Target, a putative acetyltransferase from Bacteroidota: MGIKRLLNRIQRKIAEYSDSDKKIKYLRKQGMKIGQHCHLETMSFSTEPYLIEIGDHVAIANGTVFITHDGGISCFRDEFPGDDVFGKITIGNNVHIGINCTVLPNTEIGNNCIVGAGSVLRGRYPDDSVIVGNPAKVIMSINTQKFLYRVNPNRLHTEELSDPGKKPIVIKHFTFKKQ

Starting nanobody (VHH): AVQLQASGGGFVQPGGSLRLSCAASGFTVSKRIVGWFRQAPGKEREFVSAIVGNGGTLYYADSVKGRFTISRDNSKNTVYLQMNSLRAEDTATYYCARVNTDAYTGVPGLEFIQVWGQGTQVTVSS

Co-folded model of the target and the binder:
């Protein structure tokens, strides 16, 4: 009992400071269902990660938090002694979740979705959606966002480069205003 | 003030044609991105076509390629959408809009753009 709990705390801490693949390996061991080709920059998948399922090609940015239980029931301990309230979270395939989002219990996100930074997600979001806000709402289709990327003048072909390798390309493209 | 006025909608049978016009005031269409968007009942607005900058580069959604043609007349500051081979799924309110790629709203890699004209209804039914 005590030594297994200590070993798990050590393993979680190692995963927390490790790359995405090691984070995913740890989270799968804790029961979270994670598809292929995912990129996770956070470990904040609740105390019940086995209530979370994400599909293939899911990217989850730093600072995003998943919540699978509702602690508000503690205000009614006389009425509901010893009770807890839980909810599942389901994320489809090809989804990007931006930085500092909150994913609440019973959230369902479909396939081919982009969630804007700082969003608070609750309820069901259909396929092919751009989802932003608190409470988060569908603001446009994914096809409209594809067009906006296509015309974006700051779209550069640098994804496969290292951080030092992309720097000269990015600097050449941008000029900050003089004072 | 920036204004965009879409017109030219109507009722047409499948296989028919319509030409939409978007008259702009308050900016020069050749110096901006102007696009057509549509919204069918119960759906979000979706991209249809756009014409970009002085070079007039043209963009089309996959669903309309080969059937729709965007153009502009700089002397009239007007953008047009020629819609041929119309189908029932093209039934929607059509809007022209100025697309603003400078309006980054705090979501990495996402843009939110809001300059819309009033829409014009296109109904394709037999």
């Amino acid at each position: 009992m005590g030594i297994k709990r200590l070993l798990n705390r050590i393993q979680r801490k190692i995963a927390e400071y490790s790359d995405s693949d090691k984070k995913i390996k740890y989270l799968r061991k804790q029961g979270m269902k994670i598809g292929q080709h995912c990129h996770l920059e956070t470990m904040s998948f609740s105390t019940e990660p086995y209530l979370i399922e994400i599909g293939d090609h899911v990217a989850i940015a730093n600072g995003t938090v998943f919540i699978t239980h509702d602690g508000g029931i503690s205000c009614f301990r006389d009425e509901f002694p010893g009770d807890d309230v839980f909810g599942k979270i389901t994320i489809g395939n090809n989804v990007h979740i931006g930085i500092n989002c909150t994913v609440l219990p019973n959230t369902e996100i479909g396939n081919n979705c982009i969630v804007g930074a700082g969003s608070v997600l609750r309820g069901r979001y259909p396929d092919d959606s751009v989802i932003v806000g608190n409470p988060a709402k569908v603001i446009m289709s994914i096809n409209t966002q594809k067009f906006l990327y296509r015309v974006n003048p700051n779209r550069l072909h640098t994804e496969e480069l290292s951080d030092p390798g992309k720097k000269p390309i990015v600097i050449k493209h941008f000029t900050f205003k003089k004072q | 003030a920036v204004q965009l006025q879409a017109s030219g909608g109507g009722f047409v049978q499948p296989g028919g044609s319509l030409r939409l016009s978007c008259a702009a005031s308050g900016f020069t269409v050749s110096k901006r991105i102007v696009g057509w968007f549509r919204q069918a009942p119960g759906k979000e607005r979706e991209f249809v076509s756009a014409i970009v900058g002085n070079g007039g580069t043209l963009y089309y959604a996959d669903s309309v390629k080969g059937r729709f043609t965007i153009s502009r007349d700089n002397s009239k500051n007007t953008v047009y959408l020629q819609m041929n081979s119309l189908r029932a799924e093209d039934t929607a309110t059509y809007y022209c809009a100025r697309v603003n790629t400078d309006a980054y709203t705090g979501v990495p890699g996402l843009e939110f753009i809001q300059v819309w004209g009033q829409g014009t209804q296109v109904t394709v039914s037999s």

The site centres on the target helix from N143 to V151, with the loop residues N152 and P153 just beyond it. Alongside lies a mostly nonpolar patch, largely on strands, that includes I114, G116, V130, V132 and V138 to S141. Numbering is sequential along each chain and follows no antibody scheme; every binder residue discussed is numbered 113 or lower, and every target residue 114 or higher. All structures and binding effects are model predictions, and experiments might show otherwise.

The first candidate makes T101->I + E111->L in CDR3 of the starting design, where T101 rests on target V151 and P153 and E111 lies against L148. Predicted affinity is lower, so the start remains the incumbent. The candidate cannot be placed reliably on the target, and neither substitution can be singled out.

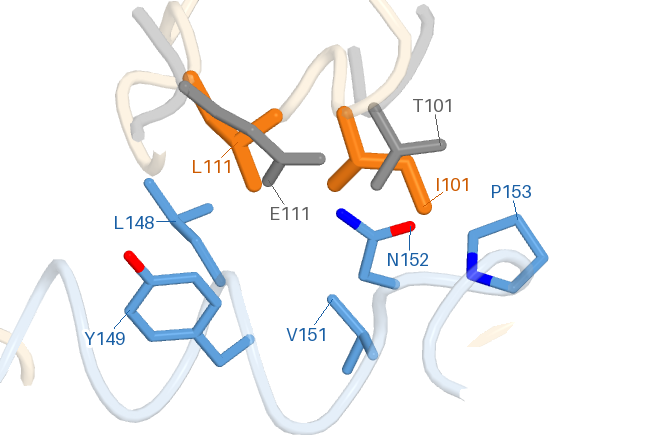
T101->I + E111->L near target L148, V151 and P153, with old side chains gray, new ones orange and target residues blue. Dashes in these pictures mark polar contacts in a single prediction; the description keeps to bonds found in a majority of the models.

T101->P replaces the same threonine beside V151 and P153, this time alone. The predicted effect is neutral, and the substitution is not kept. Proline holds both contacts and adds a backbone hydrogen bond to target N152, while binder F112 meets L148, but these additions bring no evident benefit.

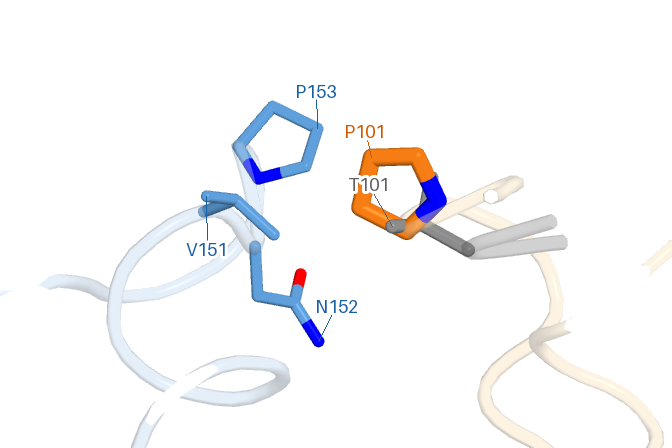
T101->P beside target V151, N152 and P153.

V52->E changes a CDR2 valine that only grazes target V151. This candidate is expected to be a stronger binder and becomes the incumbent. The glutamate has no lasting contact with the target, so contacts do not explain the gain. A charged side chain may simply suit a position open to water.

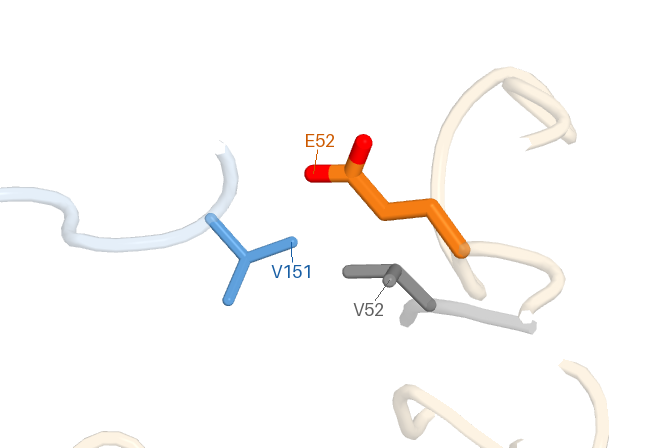
V52->E near target V151.

Next comes V99->F + T101->M, at two CDR3 residues that touch target F147 and V151, respectively. The pair is predicted to destabilize the complex and is dropped. No dependable binding geometry emerges. Both replacements are larger and may crowd the helix, though their effects cannot be separated.

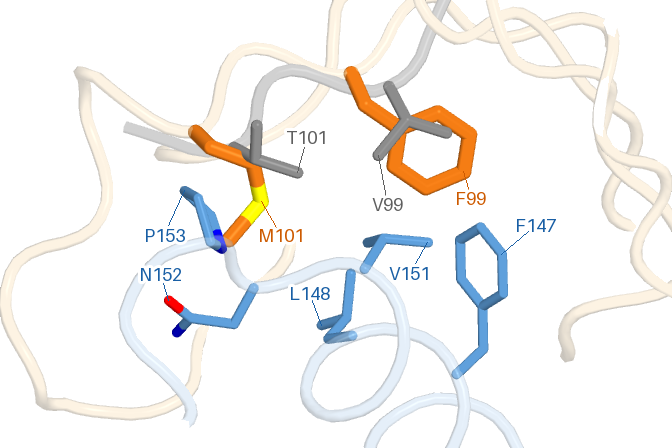
V99->F + T101->M near target F147, L148 and V151.

Y59->F + T101->V removes a hydroxyl from each of two residues: the CDR2 tyrosine lying across target F147, R150 and V151, and the threonine on V151. Predicted affinity is about the same, and the incumbent stays. F59 keeps the tyrosine's partners, and V101 touches V151 and P153, suggesting that neither hydroxyl is essential.

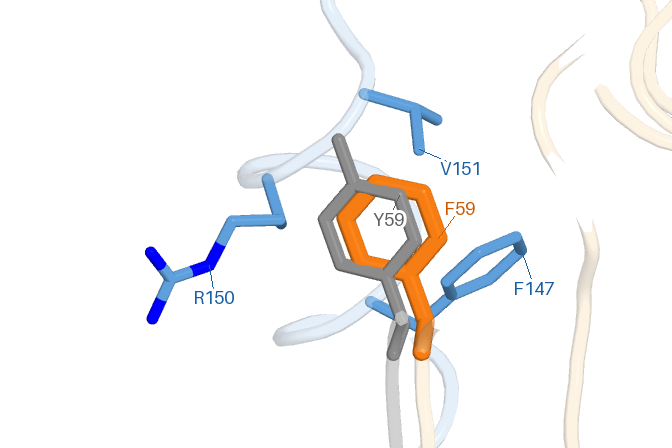
Y59->F against target F147, R150 and V151.

In I33->F + A50->W, aromatic rings replace a CDR1 isoleucine on target V151 and a CDR2 alanine on F147. The predicted effect is strongly negative, and both are discarded. The model finds no convincing placement for this binder. The original side chains already reach the helix, so there is probably too little room for one or both rings.

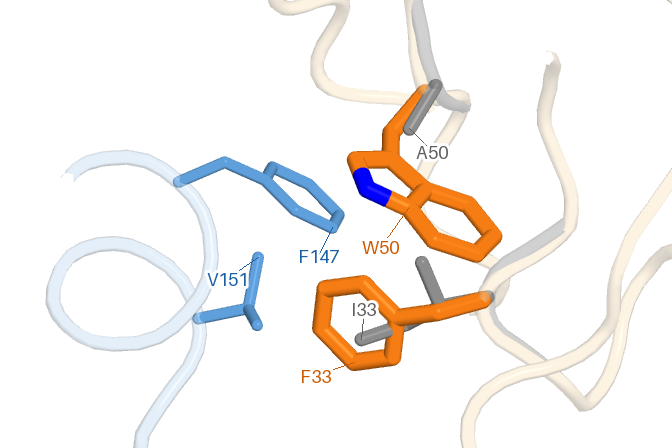
I33->F + A50->W laid onto the incumbent's pose, near target F147 and V151.

T101->P is now tried with E52 present, in a complex where the threonine contacts target V151. Predicted affinity hardly moves, and threonine stays. Proline touches both V151 and P153; like valine, it appears compact enough to fit without offering an advantage.

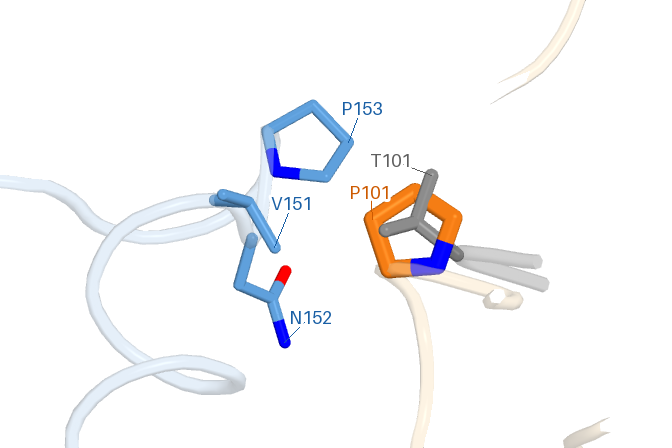
T101->P with target V151, N152 and P153.

Y59->D + A103->L alters the tyrosine covering target F147, R150 and V151, along with a CDR3 alanine that has no regular partner. The candidate is expected to be a much weaker binder and is set aside. Its position on the target is uncertain. Aspartate may be too short to replace the ring's packing or to pair well with R150, but the leucine could also be responsible.

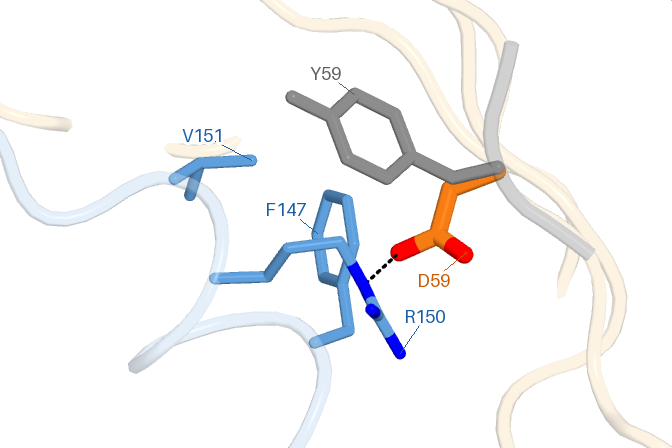
Y59->D near target F147, R150 and V151.

I33->G + V107->G puts glycine in place of the isoleucine on target V151 and a CDR3 valine on V132. Predicted affinity is far lower, leaving the incumbent in place. No trustworthy complex is obtained. Removing nonpolar side chains from both the helix and the strand patch plausibly costs packing, and the glycines may also loosen their loops.

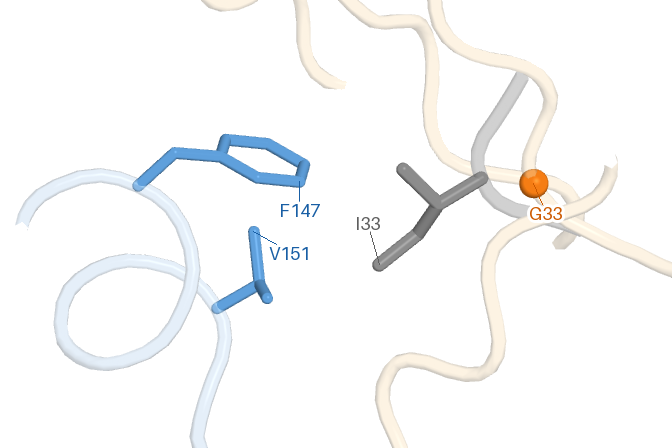
I33->G near target F147 and V151.

A103->K + P108->G changes two CDR3 residues, the alanine that stays clear of the target and a proline resting on target Q145. Together they are predicted to stabilize the complex, and both join E52 in the incumbent. K103 finds no steady partner, and G108 only brushes V130, V132, I139, M140 and Q145. Binder V107, however, now settles against I114 and G116. Glycine may free the loop to fit this patch, although a contribution from the lysine cannot be excluded.

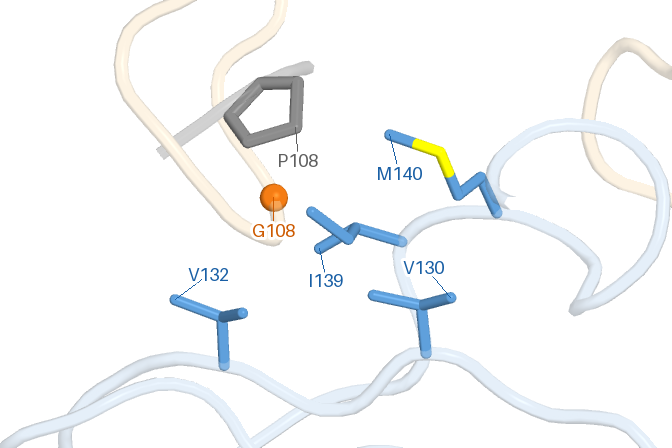
P108->G near target V130, V132, I139 and M140, with the old binder laid onto the new pose.

A50->L + Y104->L replaces the alanine facing target F147 and a CDR3 tyrosine that lightly touches Q145, Y149 and N152. A much weaker binder is expected, so neither is retained. L50 still meets F147, and L104 lies on V151 and N152, but binder Y59 loses its contact with V151. Bulk at position 50 may disturb the neighbouring packing, which would also fit the tryptophan result, though neither was tested alone.

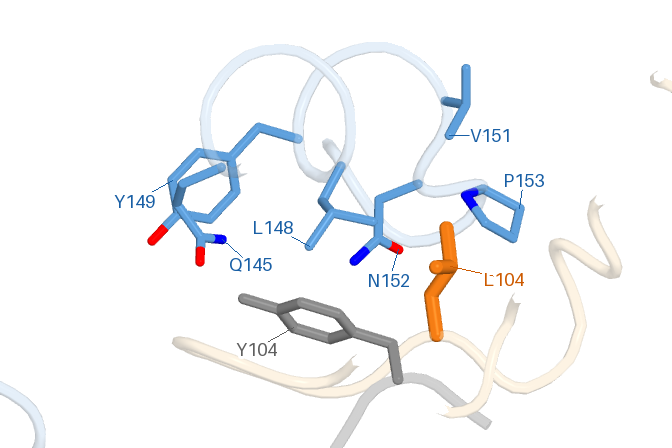
Y104->L among target Q145, Y149, V151 and N152.

T101->P + F112->A acts on the threonine touching target V151 and P153 and on a CDR3 phenylalanine against L148. The predicted effect is positive, and the pair is carried forward. P101 contacts V151, while A112 scarcely reaches L148, so added contact is not the explanation. Proline alone was neutral in earlier backgrounds, which points to removal of the phenyl ring, or to the combination, perhaps through a better-seated loop.

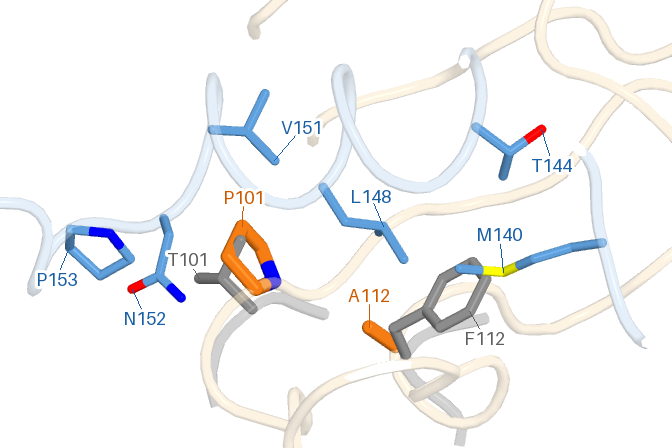
T101->P + F112->A near target L148, V151 and P153.

From this new incumbent, V99->W + P101->L exchanges the valine on target F147 and the proline on V151. The pair is predicted to destabilize the complex severely and is rejected. W99 still touches F147, L101 reaches V151 and P153, and framework F37 gains T144, but binder I113 comes away from L148. As with phenylalanine at 99, a large ring may push CDR3 out of place, although both candidates also put a longer side chain at 101.

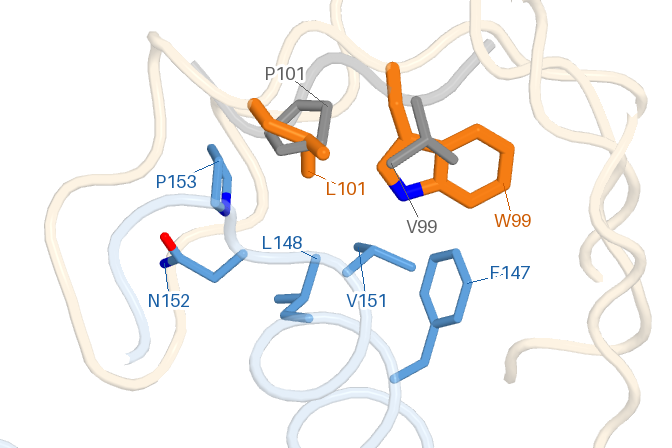
V99->W + P101->L near target F147, L148, V151 and P153.

Y59->E puts an acid in place of the ring spanning target F147, R150 and V151. Predicted affinity is essentially unchanged, and tyrosine is retained. Glutamate gives up F147 and V151 but lies along R150 and forms a salt bridge with it. The charge pair seems to repay the lost packing, something the shorter aspartate may be unable to do.

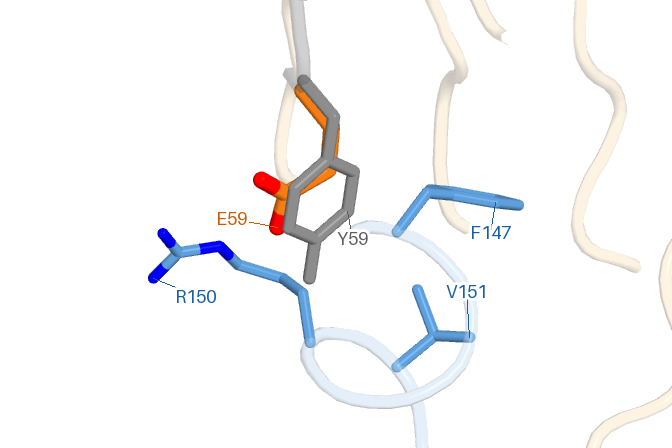
Y59->E beside target F147, R150 and V151.

Y59->I + G108->W changes that same tyrosine and the glycine whose backbone now hydrogen-bonds to target Q145. The predicted effect is negative, and the incumbent stands. I59 keeps F147 and R150 but not V151. W108 lies on G116 and V132 without the hydrogen bond, and binder V107 loses I114 and G116, as if the tryptophan displaces its neighbour.

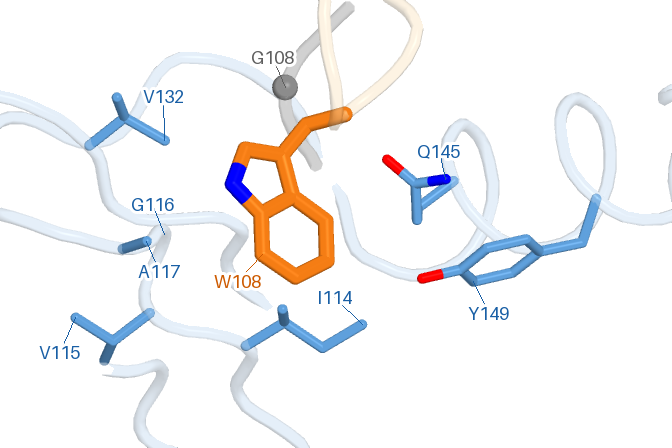
G108->W near target I114, G116, V132 and Q145.

G108->W alone isolates the change at the glycine bonded to target Q145. This candidate is expected to be a weaker binder and is not adopted. Tryptophan now sits against V132 and I139, and again the hydrogen bond is absent. The substitution is thus unfavourable by itself, probably because new nonpolar contact does not make up for the backbone fit that glycine allows.

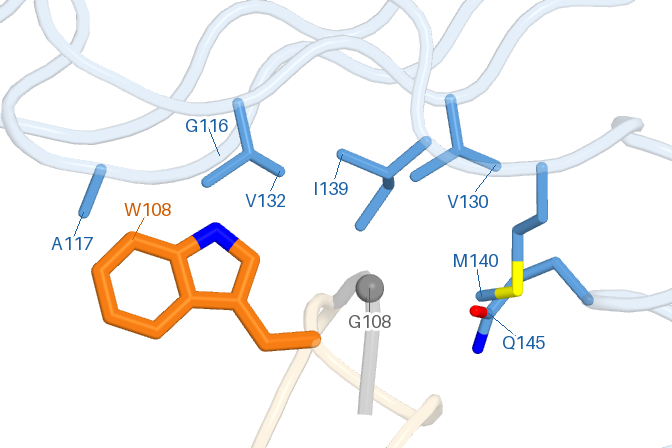
G108->W near target V132, I139 and Q145.

D102->N removes the charge from a CDR3 aspartate that just skims target P153. No appreciable change in affinity is predicted, so aspartate stays. Asparagine makes the same marginal contact, suggesting that charge matters little at this edge of the interface.

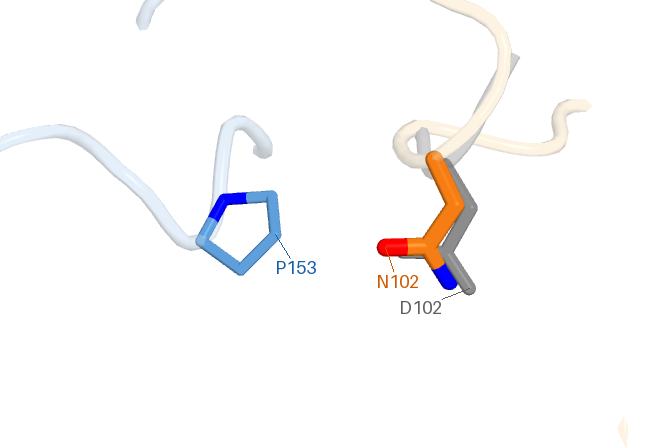
D102->N beside target P153.

V107->I + G108->L enlarges both the valine seated on target I114 and G116 and the glycine bonded to Q145. Predicted affinity is much lower, and the incumbent is kept. I107 shifts to V132, while L108 takes up I114 and V130 and preserves the backbone hydrogen bond. Binder P101 and Y104 also gain P153 and N152, respectively. Keeping that bond is evidently not enough; the extra bulk probably forces a less favourable arrangement of the loop.

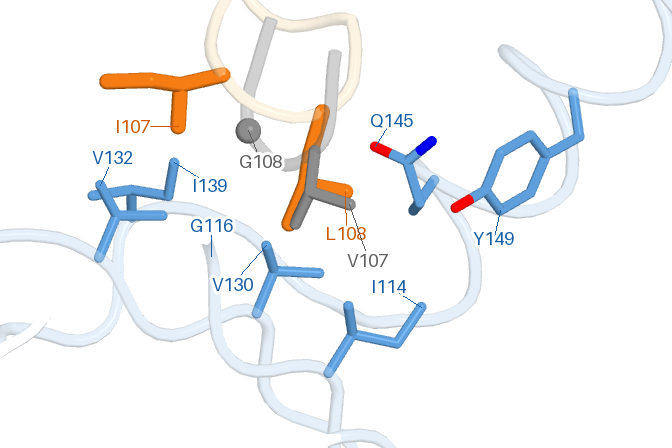
V107->I + G108->L among target I114, G116, V130, V132 and Q145.

The best design overall carries V52->E + T101->P + A103->K + P108->G + F112->A. It is expected to be a much stronger binder than the start, and its interface is modelled with confidence.

Its sequence: AVQLQASGGGFVQPGGSLRLSCAASGFTVSKRIVGWFRQAPGKEREFVSAIEGNGGTLYYADSVKGRFTISRDNSKNTVYLQMNSLRAEDTATYYCARVNPDKYTGVGGLEAIQVWGQGTQVTVSS

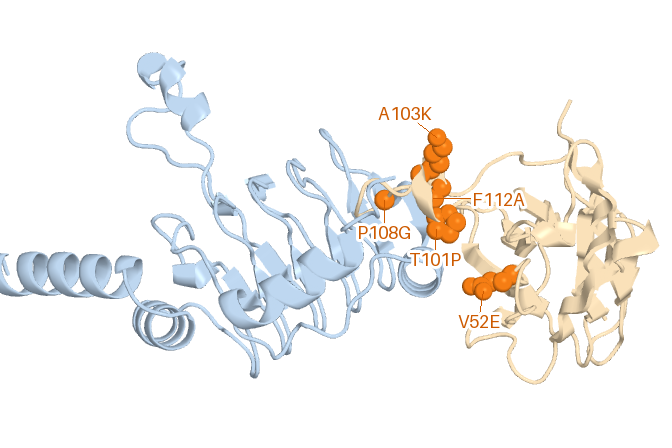
The final complex, with the target pale blue, the binder pale orange and side chains that differ from the start as orange spheres.

The predictions favour a binder that covers the target helix with closely fitting nonpolar side chains. Binder F47, A50, Y59 and V99 surround target F147, while I33, Y59 and P101 cover V151, and Y104 and I113 meet L148. Positions 50 and 99 appear best kept small, 33 a medium aliphatic residue, and 101 compact. Position 59 accepts either an aromatic ring or a glutamate that reaches R150. Polar links border this core: the F47 backbone bonds to target T144, framework D62 pairs with K146, and Y104 and the G108 backbone bond to Q145.

On the strand patch, the favoured arrangement is valine at 107, against target I114 and G116, followed by glycine at 108, with binder E44 and L110 covering the stretch from V138 to M140. Glutamate at 52 is favoured without direct contact, while lysine at 103 and alanine at 112 are supported only as members of pairs. The predictions argue against bulk at 108 and, on the evidence of paired substitutions, against enlarging 50 or 99, aspartate at 59, or stripping the side chains from 33 and 107.